# Mutating a minibinder against an NlpC/P60 domain-containing protein

The target is an NlpC/P60 domain-containing protein.

Target sequence: MWTDDWIGLPYAERGRGPEAFDCLGLWLALQQLRFGREIPDPDCTMQAALRQSVVDEFRPRFERVEIAEEGDALLFLSAGRPLHLGYALNNRDMLHIEAHSGSRVDCWRSMRWNGKLEGIYRVR

Starting minibinder sequence: QPPPFAFVEEFEEEGFKVRLYKKRNGKFAIWLVKDKILYPYFTDEENLEDAKEVLKEIIKKLLQ

Co-folded model of the target and the binder:
């Protein structure tokens, strides 16, 4: 399973790997590895990138979808502010990374995550 | 438990910042960066010189 190499990786704010990642860094690396997508790194946290509209050229490439497929971005909010980003594996599971637990596979349909999901975004 | 990615060496080639790593399974991984785009590649090579030949082919394709 290709995901085995991506489990247990440590967290670092603004980490772009492979030694350590943040949630955006992990998602960016997987876009290239799994799909060959060349997405410019905004060189900031996911939260900063979403607030700055830094992806004007890339914003039209994102399509909001209702059913997740591998590679989709799972955006989570808390109190209307960006909380977390997950790499969808399918319509149930995500590969993601948090500050105190390292990278792992979690069910994003779980009670912890499902209520915080803002949307599912696919790169075209 | 060994780290998932053990650093091997770092250099620059054709404008790419190249970092080479060895995975737990003994196979090499290549981390390239150019123009703010990250290019991770996993190889099936367990020999450093063979992994460097794969790297040369990757860079050749990226420059096309």
């Amino acid at each position: 399973m290709w995901t085995d190499d991506w489990i247990g990786l440590p967290y670092a704010e603004r980490g772009r790997g492979p030694e350590a990642f943040d949630c955006l860094g992990l998602w960016l690396a997987l876009q290239q590895l799994r799909f060959g997508r060349e997405i410019p790194d905004p060189d900031c946290t996911m939260q900063a990138a979403l607030r700055q509209s830094v992806v004007d050229e890339f914003r039209p490439r994102f399509e909001r979808v209702e059913i997740a497929e591998e590679g989709d971005a799972l955006l989570f909010l808390s109190a209307g502010r960006p909380l977390h980003l997950g790499y969808a594996l399918n319509n149930r599971d995500m590969l993601h990374i948090e500050a105190h637990s390292g990278s792992r596979v979690d069910c994003w349909r779980s009670m912890r995550w499902n209520g915080k999901l803002e949307g599912i975004y696919r790169v075209r | 438990q060994p780290p998932p990615f053990a650093f091997v060496e770092e250099f620059e080639e054709e404008g790419f910042k190249v970092r080479l790593y060895k995975k737990r399974n003994g196979k090499f991984a290549i981390w390239l960066v150019k123009d703010k785009i990250l290019y991770p590649y996993f190889t099936d090579e367990e020999n450093l010189e063979d992994a460097k030949e794969v790297l040369k082919e990757i860079i050749k394709k990226l420059l096309q």

Every structure and binding effect here is computed rather than measured, so each is at best a reasonable guess.

## The binder's sheet face

The first variant changes the binder's F to A at position 5 and Y to R at position 21. F5 packs against target L9 and P18, while Y21 touches target P18 and hydrogen-bonds to target E19. The predicted effect on binding is strongly unfavorable. No reliable bound arrangement emerges, possibly because both rings covering target P18 are gone. The starting design remains the parent.

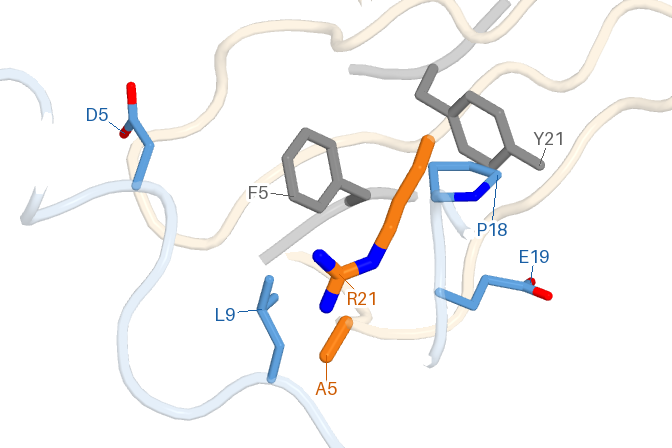
F to A at position 5 and Y to R at position 21, with old side chains gray, new ones orange and target D5, L9, P18 and E19 blue. Only one of the repeated predictions is pictured each time, with dashes for its possible hydrogen bonds; the discussion ignores those that don't recur across predictions.

Next come P to F at position 40 and F to Q at position 42, on strand 4. The proline rests on target A29 and Q32, the phenylalanine on target D5, W6 and L33. Against the parent, the modelled hold is looser. Binder F40 reaches target W6, P18 and L33, but Q42 makes little contact and binder R19 loses its salt bridge to target E19, which may outweigh the gain.

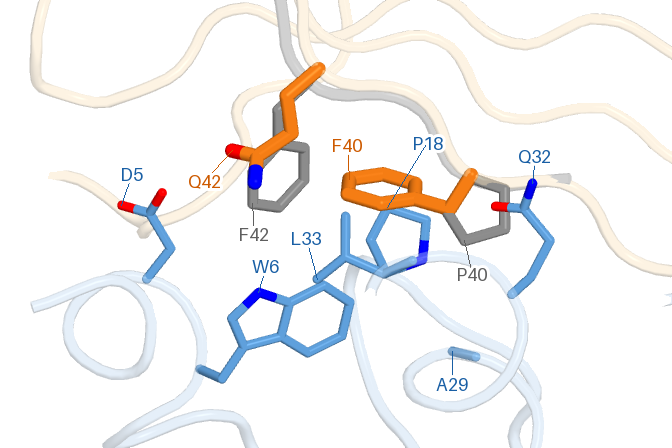
P to F at position 40 and F to Q at position 42, near target W6, Q32 and L33.

K to Y at position 23 is paired with L to A at position 38. Binder K23 forms a salt bridge with target D5, and L38 touches target A29. Predicted affinity declines sharply. The variant cannot be placed with confidence, perhaps because a charge pair and a hydrophobic contact disappear together.

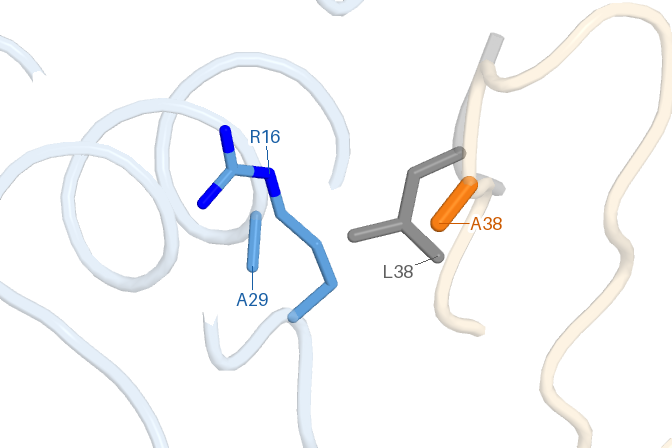
L to A at position 38, overlaid on the parent's pose near target R16 and A29.

## Along strand 4

Y to F at position 39 removes the hydroxyl from a tyrosine that lies against target E38 and hydrogen-bonds to it. The computed call is unfavorable. The ring touches target Q32 and E38 without that bond, suggesting that this acidic site prefers a polar partner.

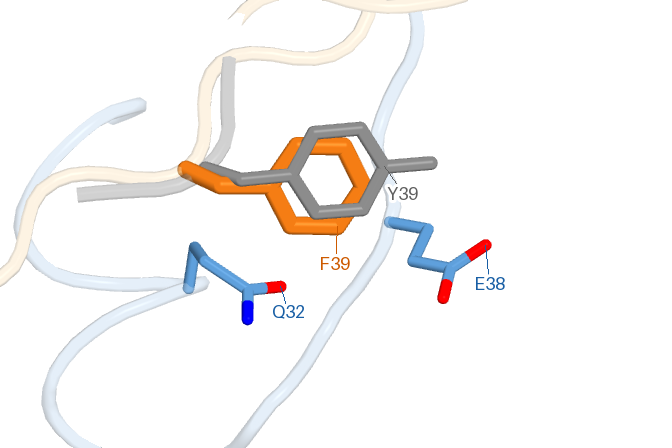
Y to F at position 39, beside target Q32 and E38.

I to V at position 37 trims a side chain resting on target E38. The predicted hold is neither firmer nor looser than the parent's. Valine keeps the contact, so the extra methyl group seems dispensable. The parent retains I37.

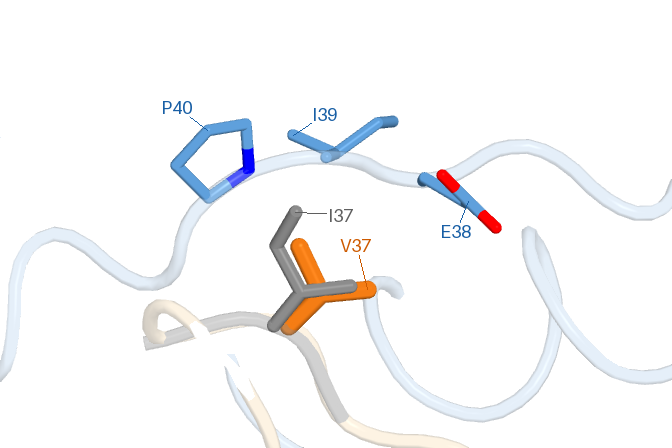
I to V at position 37, beside target E38, I39 and P40.

F to M at position 42 replaces the ring lying against target D5, W6 and L33. Predicted affinity improves. Methionine packs against target W6 alone, and binder L38 shifts from target A29 to R16. A flexible nonpolar chain may fit beside the tryptophan more easily than a rigid ring. This variant becomes the parent.

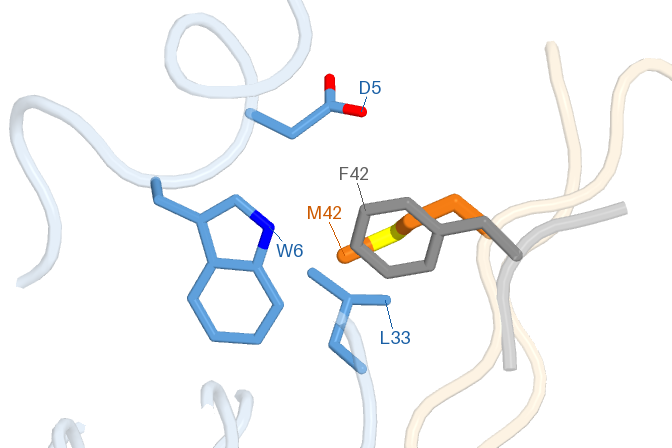
F to M at position 42, near target D5, W6 and L33.

Y to H at position 39 comes with M to Y at position 42. In the parent, Y39 touches target Q32 and hydrogen-bonds to target E38, while M42 meets target W6. The prediction is strongly unfavorable. Y42 hydrogen-bonds to target D5 and W6, but H39 lacks the bond to target E38. Both that loss and the return of a ring at position 42 could contribute.

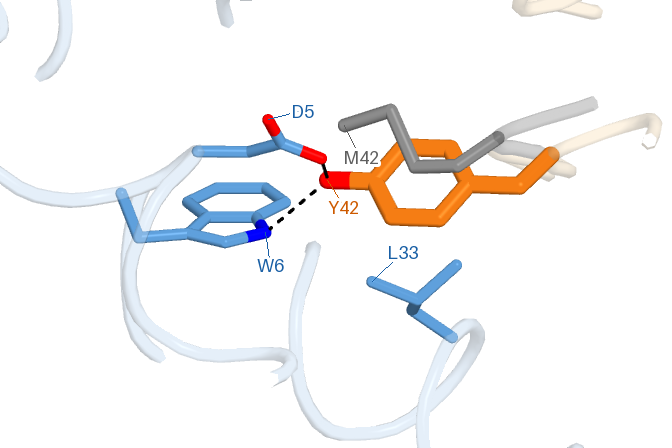
M to Y at position 42, near target D5, W6 and L33.

## Strand 1 and the target's acidic residues

F to W at position 5 and I to H at position 37 replace residues touching target L9 and P18, and target E38, respectively. The modelled hold is much looser than the parent's. W5 meets target W6 and L9 but leaves P18, H37 finds no lasting contact, and binder K36 loses its backbone hydrogen bond to target D41. Either mutation might unseat the sheet.

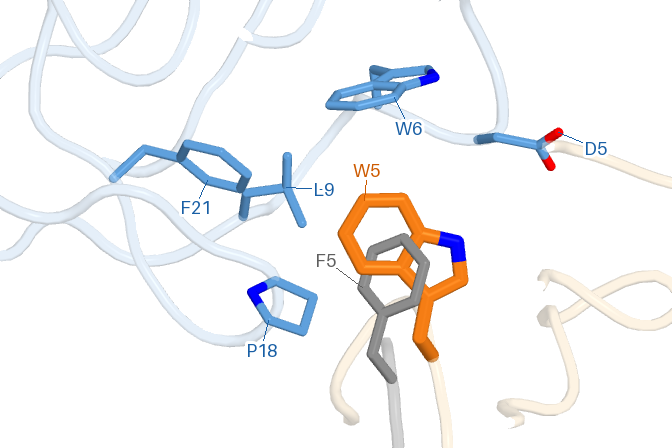
F to W at position 5, among target W6, L9 and P18.

K to R at position 23 and Y to R at position 39 alter the binder's partners for target D5 and E38. Computed affinity improves. R23 preserves the salt bridge to target D5, R39 forms one with target E38, and binder R24 gains a hydrogen bond to the backbone of target I7. Pairing both acids with arginine plausibly helps, though neither mutation is isolated. Both are carried forward.

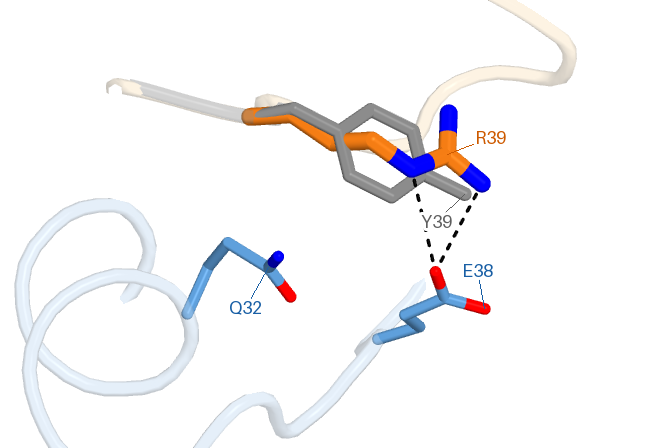
Y to R at position 39, beside target Q32 and E38.

The next variant has F to Y at position 5 and I to Y at position 37. The parent's F5 touches target D5, L9 and P18, and its I37 touches target E38. The predicted call is strongly unfavorable. Y5 adds a hydrogen bond to the backbone of target D5, and Y37 extends to target I39 and P40. Although binder R19 loses its bond to target G17, the contacts do not readily explain so large a drop.

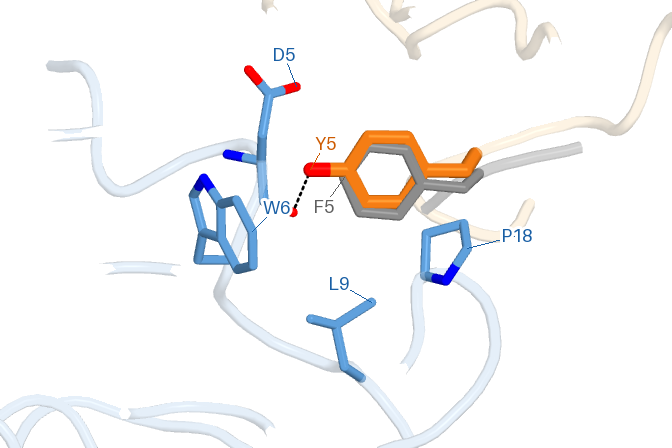
F to Y at position 5, among target D5, W6, L9 and P18.

R to L at position 23 accompanies M to K at position 42. Binder R23 pairs with target D5, while M42 now only grazes target D5, W6 and L33. Compared with the parent, the expected hold is far looser. L23 makes no stable contact, and K42 takes over the salt bridge while touching target L33. A charge supplied from position 42 apparently cannot stand in for the original arrangement.

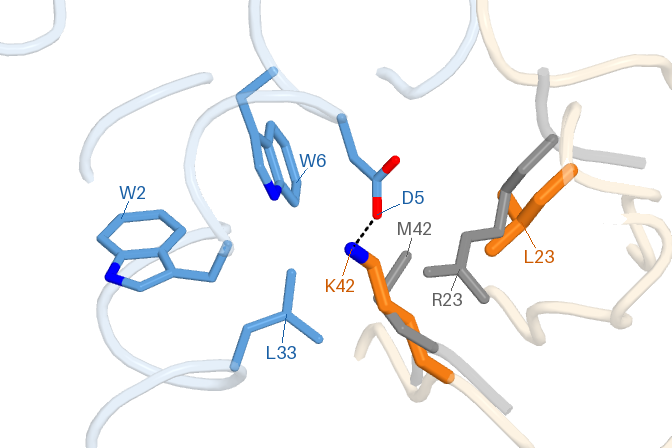
R to L at position 23 and M to K at position 42, near target D5, W6 and L33.

R to P at position 23, alone, replaces the same partner of target D5. Predicted affinity falls steeply. Proline has no steady contact, although binder N25 picks up a hydrogen bond to target D5. The lost salt bridge is a likely cause, and proline, lacking a backbone NH, may also disturb strand 2.

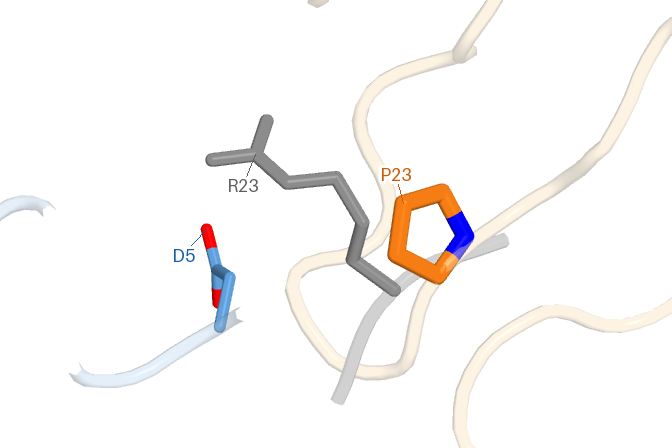
R to P at position 23, near target D5.

## Strand 3 and the loop into strand 4

K to R at position 36 joins I to A at position 37. Binder K36 shares a backbone hydrogen bond with target D41, and I37 leans on target E38. The computed effect is strongly unfavorable. Both interactions fade, as do contacts from binder R19 and W31 to target G17, suggesting that the disturbance spreads across the sheet.

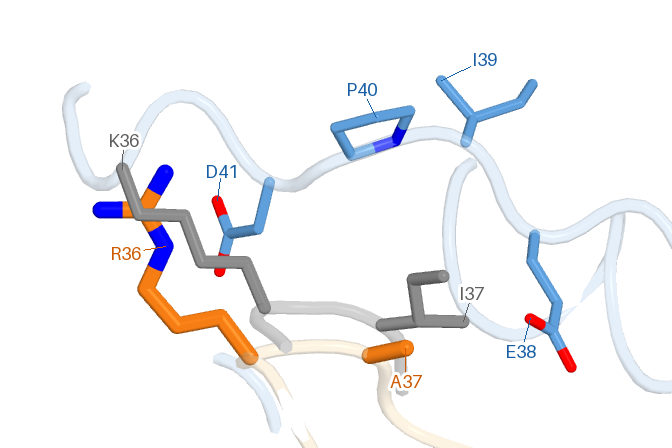
K to R at position 36 and I to A at position 37, along target E38 to D41.

W to F at position 31 is combined with I to W at position 37. Binder W31 contacts target W6, G17, P18, F21 and A29, whereas I37 contacts target E38. The modelled hold is about as firm as the parent's. F31 retains only target P18, but W37 spans target E38, I39 and P40, and binder K36 gains a salt bridge to target D43. Gains may offset losses, and the parent is unchanged.

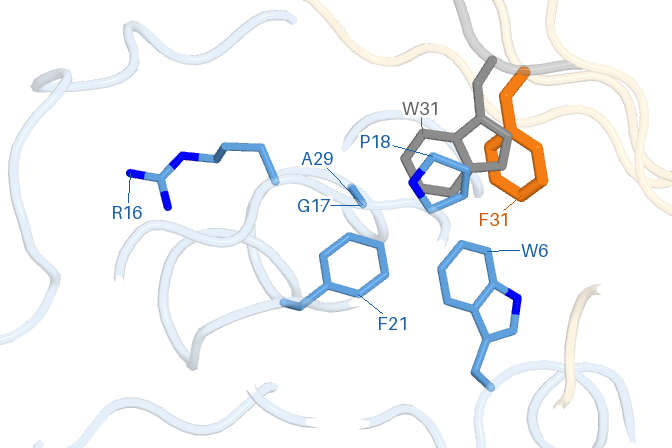
W to F at position 31, among target W6, G17, P18, F21 and A29.

K to F at position 36 and I to Q at position 37 again change the residues facing target D41 and E38. Predicted affinity drops a long way. Q37 still touches target E38, but F36 loses the backbone bond to target D41. The new side chains may shift the loop out of alignment.

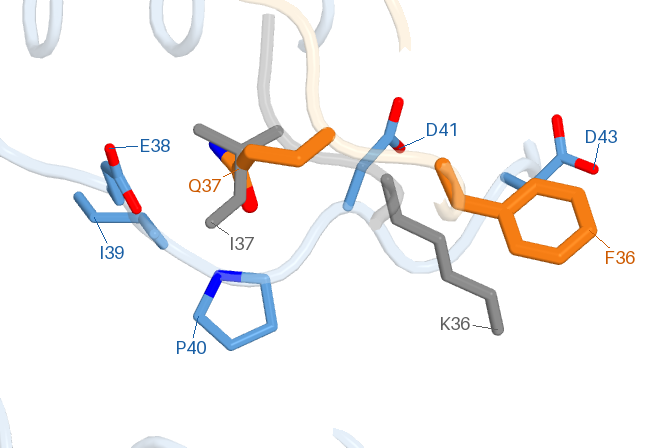
K to F at position 36 and I to Q at position 37, near target E38, P40 and D41.

## The binder's N-terminal segment and strand 4

F to I at position 5 comes with P to I at position 40. Binder F5 covers target D5, L9 and P18, and binder P40 sits against target W6, A29 and Q32. The prediction is strongly unfavorable. I40 keeps the proline's contacts and adds a backbone hydrogen bond to target Q32, but I5 reaches only target P18. Reduced packing there may matter, as may the loss of binder K36's bond to target D41.

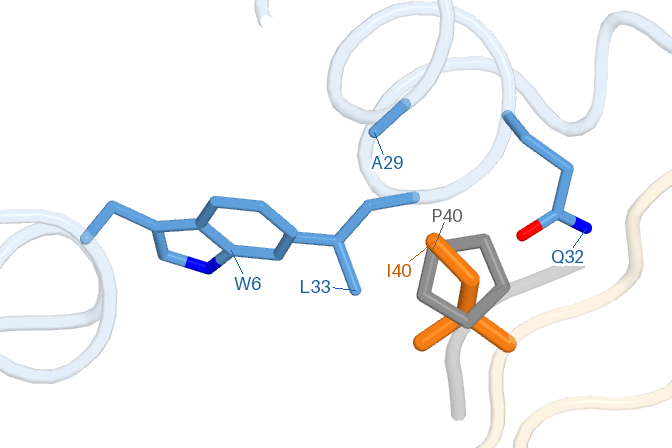
P to I at position 40, near target W6, A29, Q32 and L33.

K to I at position 36 and R to M at position 39 replace the backbone partner of target D41 and the salt-bridge partner of target E38. The predicted hold is much looser than the parent's. I36 preserves the backbone bond and touches target P40, while M39 contacts only target Q32. Removing two positive charges beside this acidic stretch is a plausible cause.

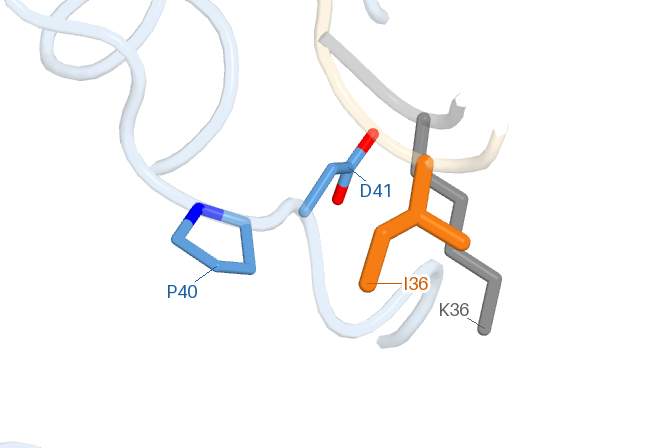
K to I at position 36, beside target P40 and D41.

F to Q at position 5 and R to K at position 39 change the ring over target D5, L9 and P18 and the arginine paired with target E38. Computed affinity declines greatly. K39 keeps the salt bridge, whereas Q5 merely brushes target D5, and hydrogen bonds to target G17 and D41 vanish elsewhere. This points toward the lost ring, without clearing the lysine.

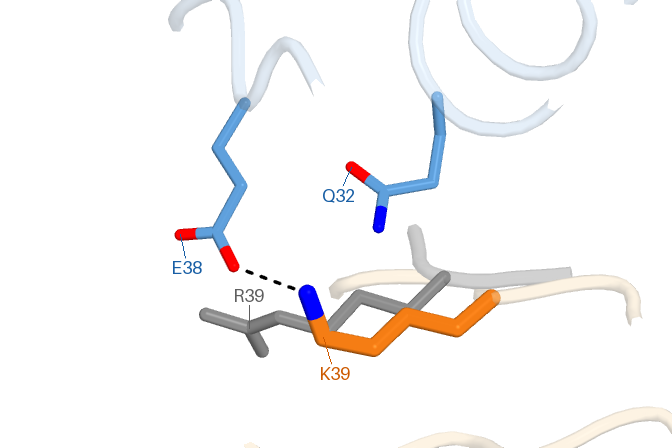
R to K at position 39, beside target Q32 and E38.

P to K at position 4 is paired with M to L at position 42. Binder P4, in a loop, touches target L9, and M42 only skims target D5, W6 and L33. The predicted call is favorable. K4 keeps the contact with target L9 and hydrogen-bonds to the backbone of target D4 and I7, while L42 settles against target W6. Added polar bonds, closer nonpolar packing or both may be responsible. Both mutations are kept.

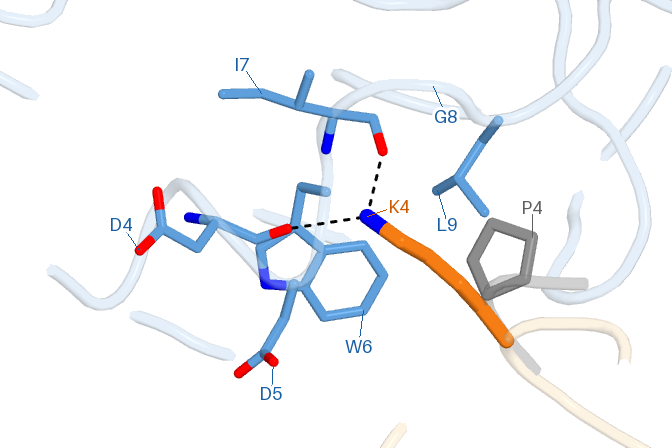
P to K at position 4, near target D4, I7 and L9.

## The whole interface

The best design carries P to K at position 4, K to R at position 23, Y to R at position 39 and F to L at position 42. It is predicted to bind far better than the starting design, with a confidently modelled interface.

Final sequence: QPPKFAFVEEFEEEGFKVRLYKRRNGKFAIWLVKDKILRPYLTDEENLEDAKEVLKEIIKKLLQ

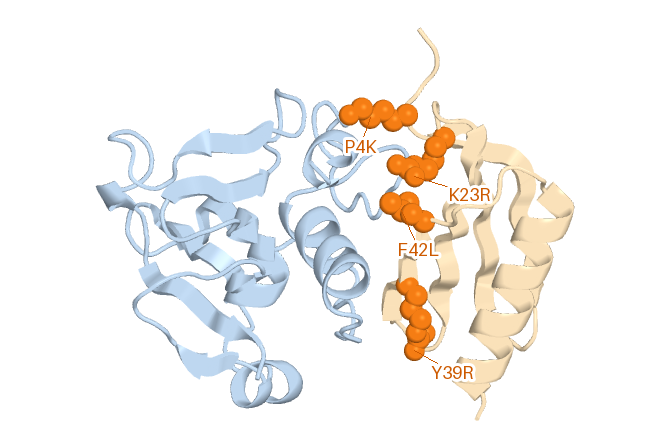
The final complex, with the target pale blue, the binder pale orange and side chains that differ from the start as orange spheres.

The predictions favor a sheet that combines nonpolar packing with positive charges facing the target's acids: binder R23 at target D5, R39 at target E38, and the unchanged R19 at target E19. Lysine at binder position 4 offers hydrogen bonds to the target backbone. At position 42, they favor methionine or leucine beside target W6, though only methionine's benefit is isolated.

Around target P18, the favored design keeps binder F5, Y21 and W31. Every variant replacing F5 fares far worse, always alongside a second mutation. Binder K36, L38 and P40 also stay, while position 37 accepts isoleucine or valine.

The predictions argue against proline at position 23, a nonpolar residue at position 39 and, more tentatively, aromatic or polar residues at position 42. Losing the hydrogen bonds to the backbone of target G17 and D41 usually accompanies weaker predicted binding, and extra contacts elsewhere seldom make up for it.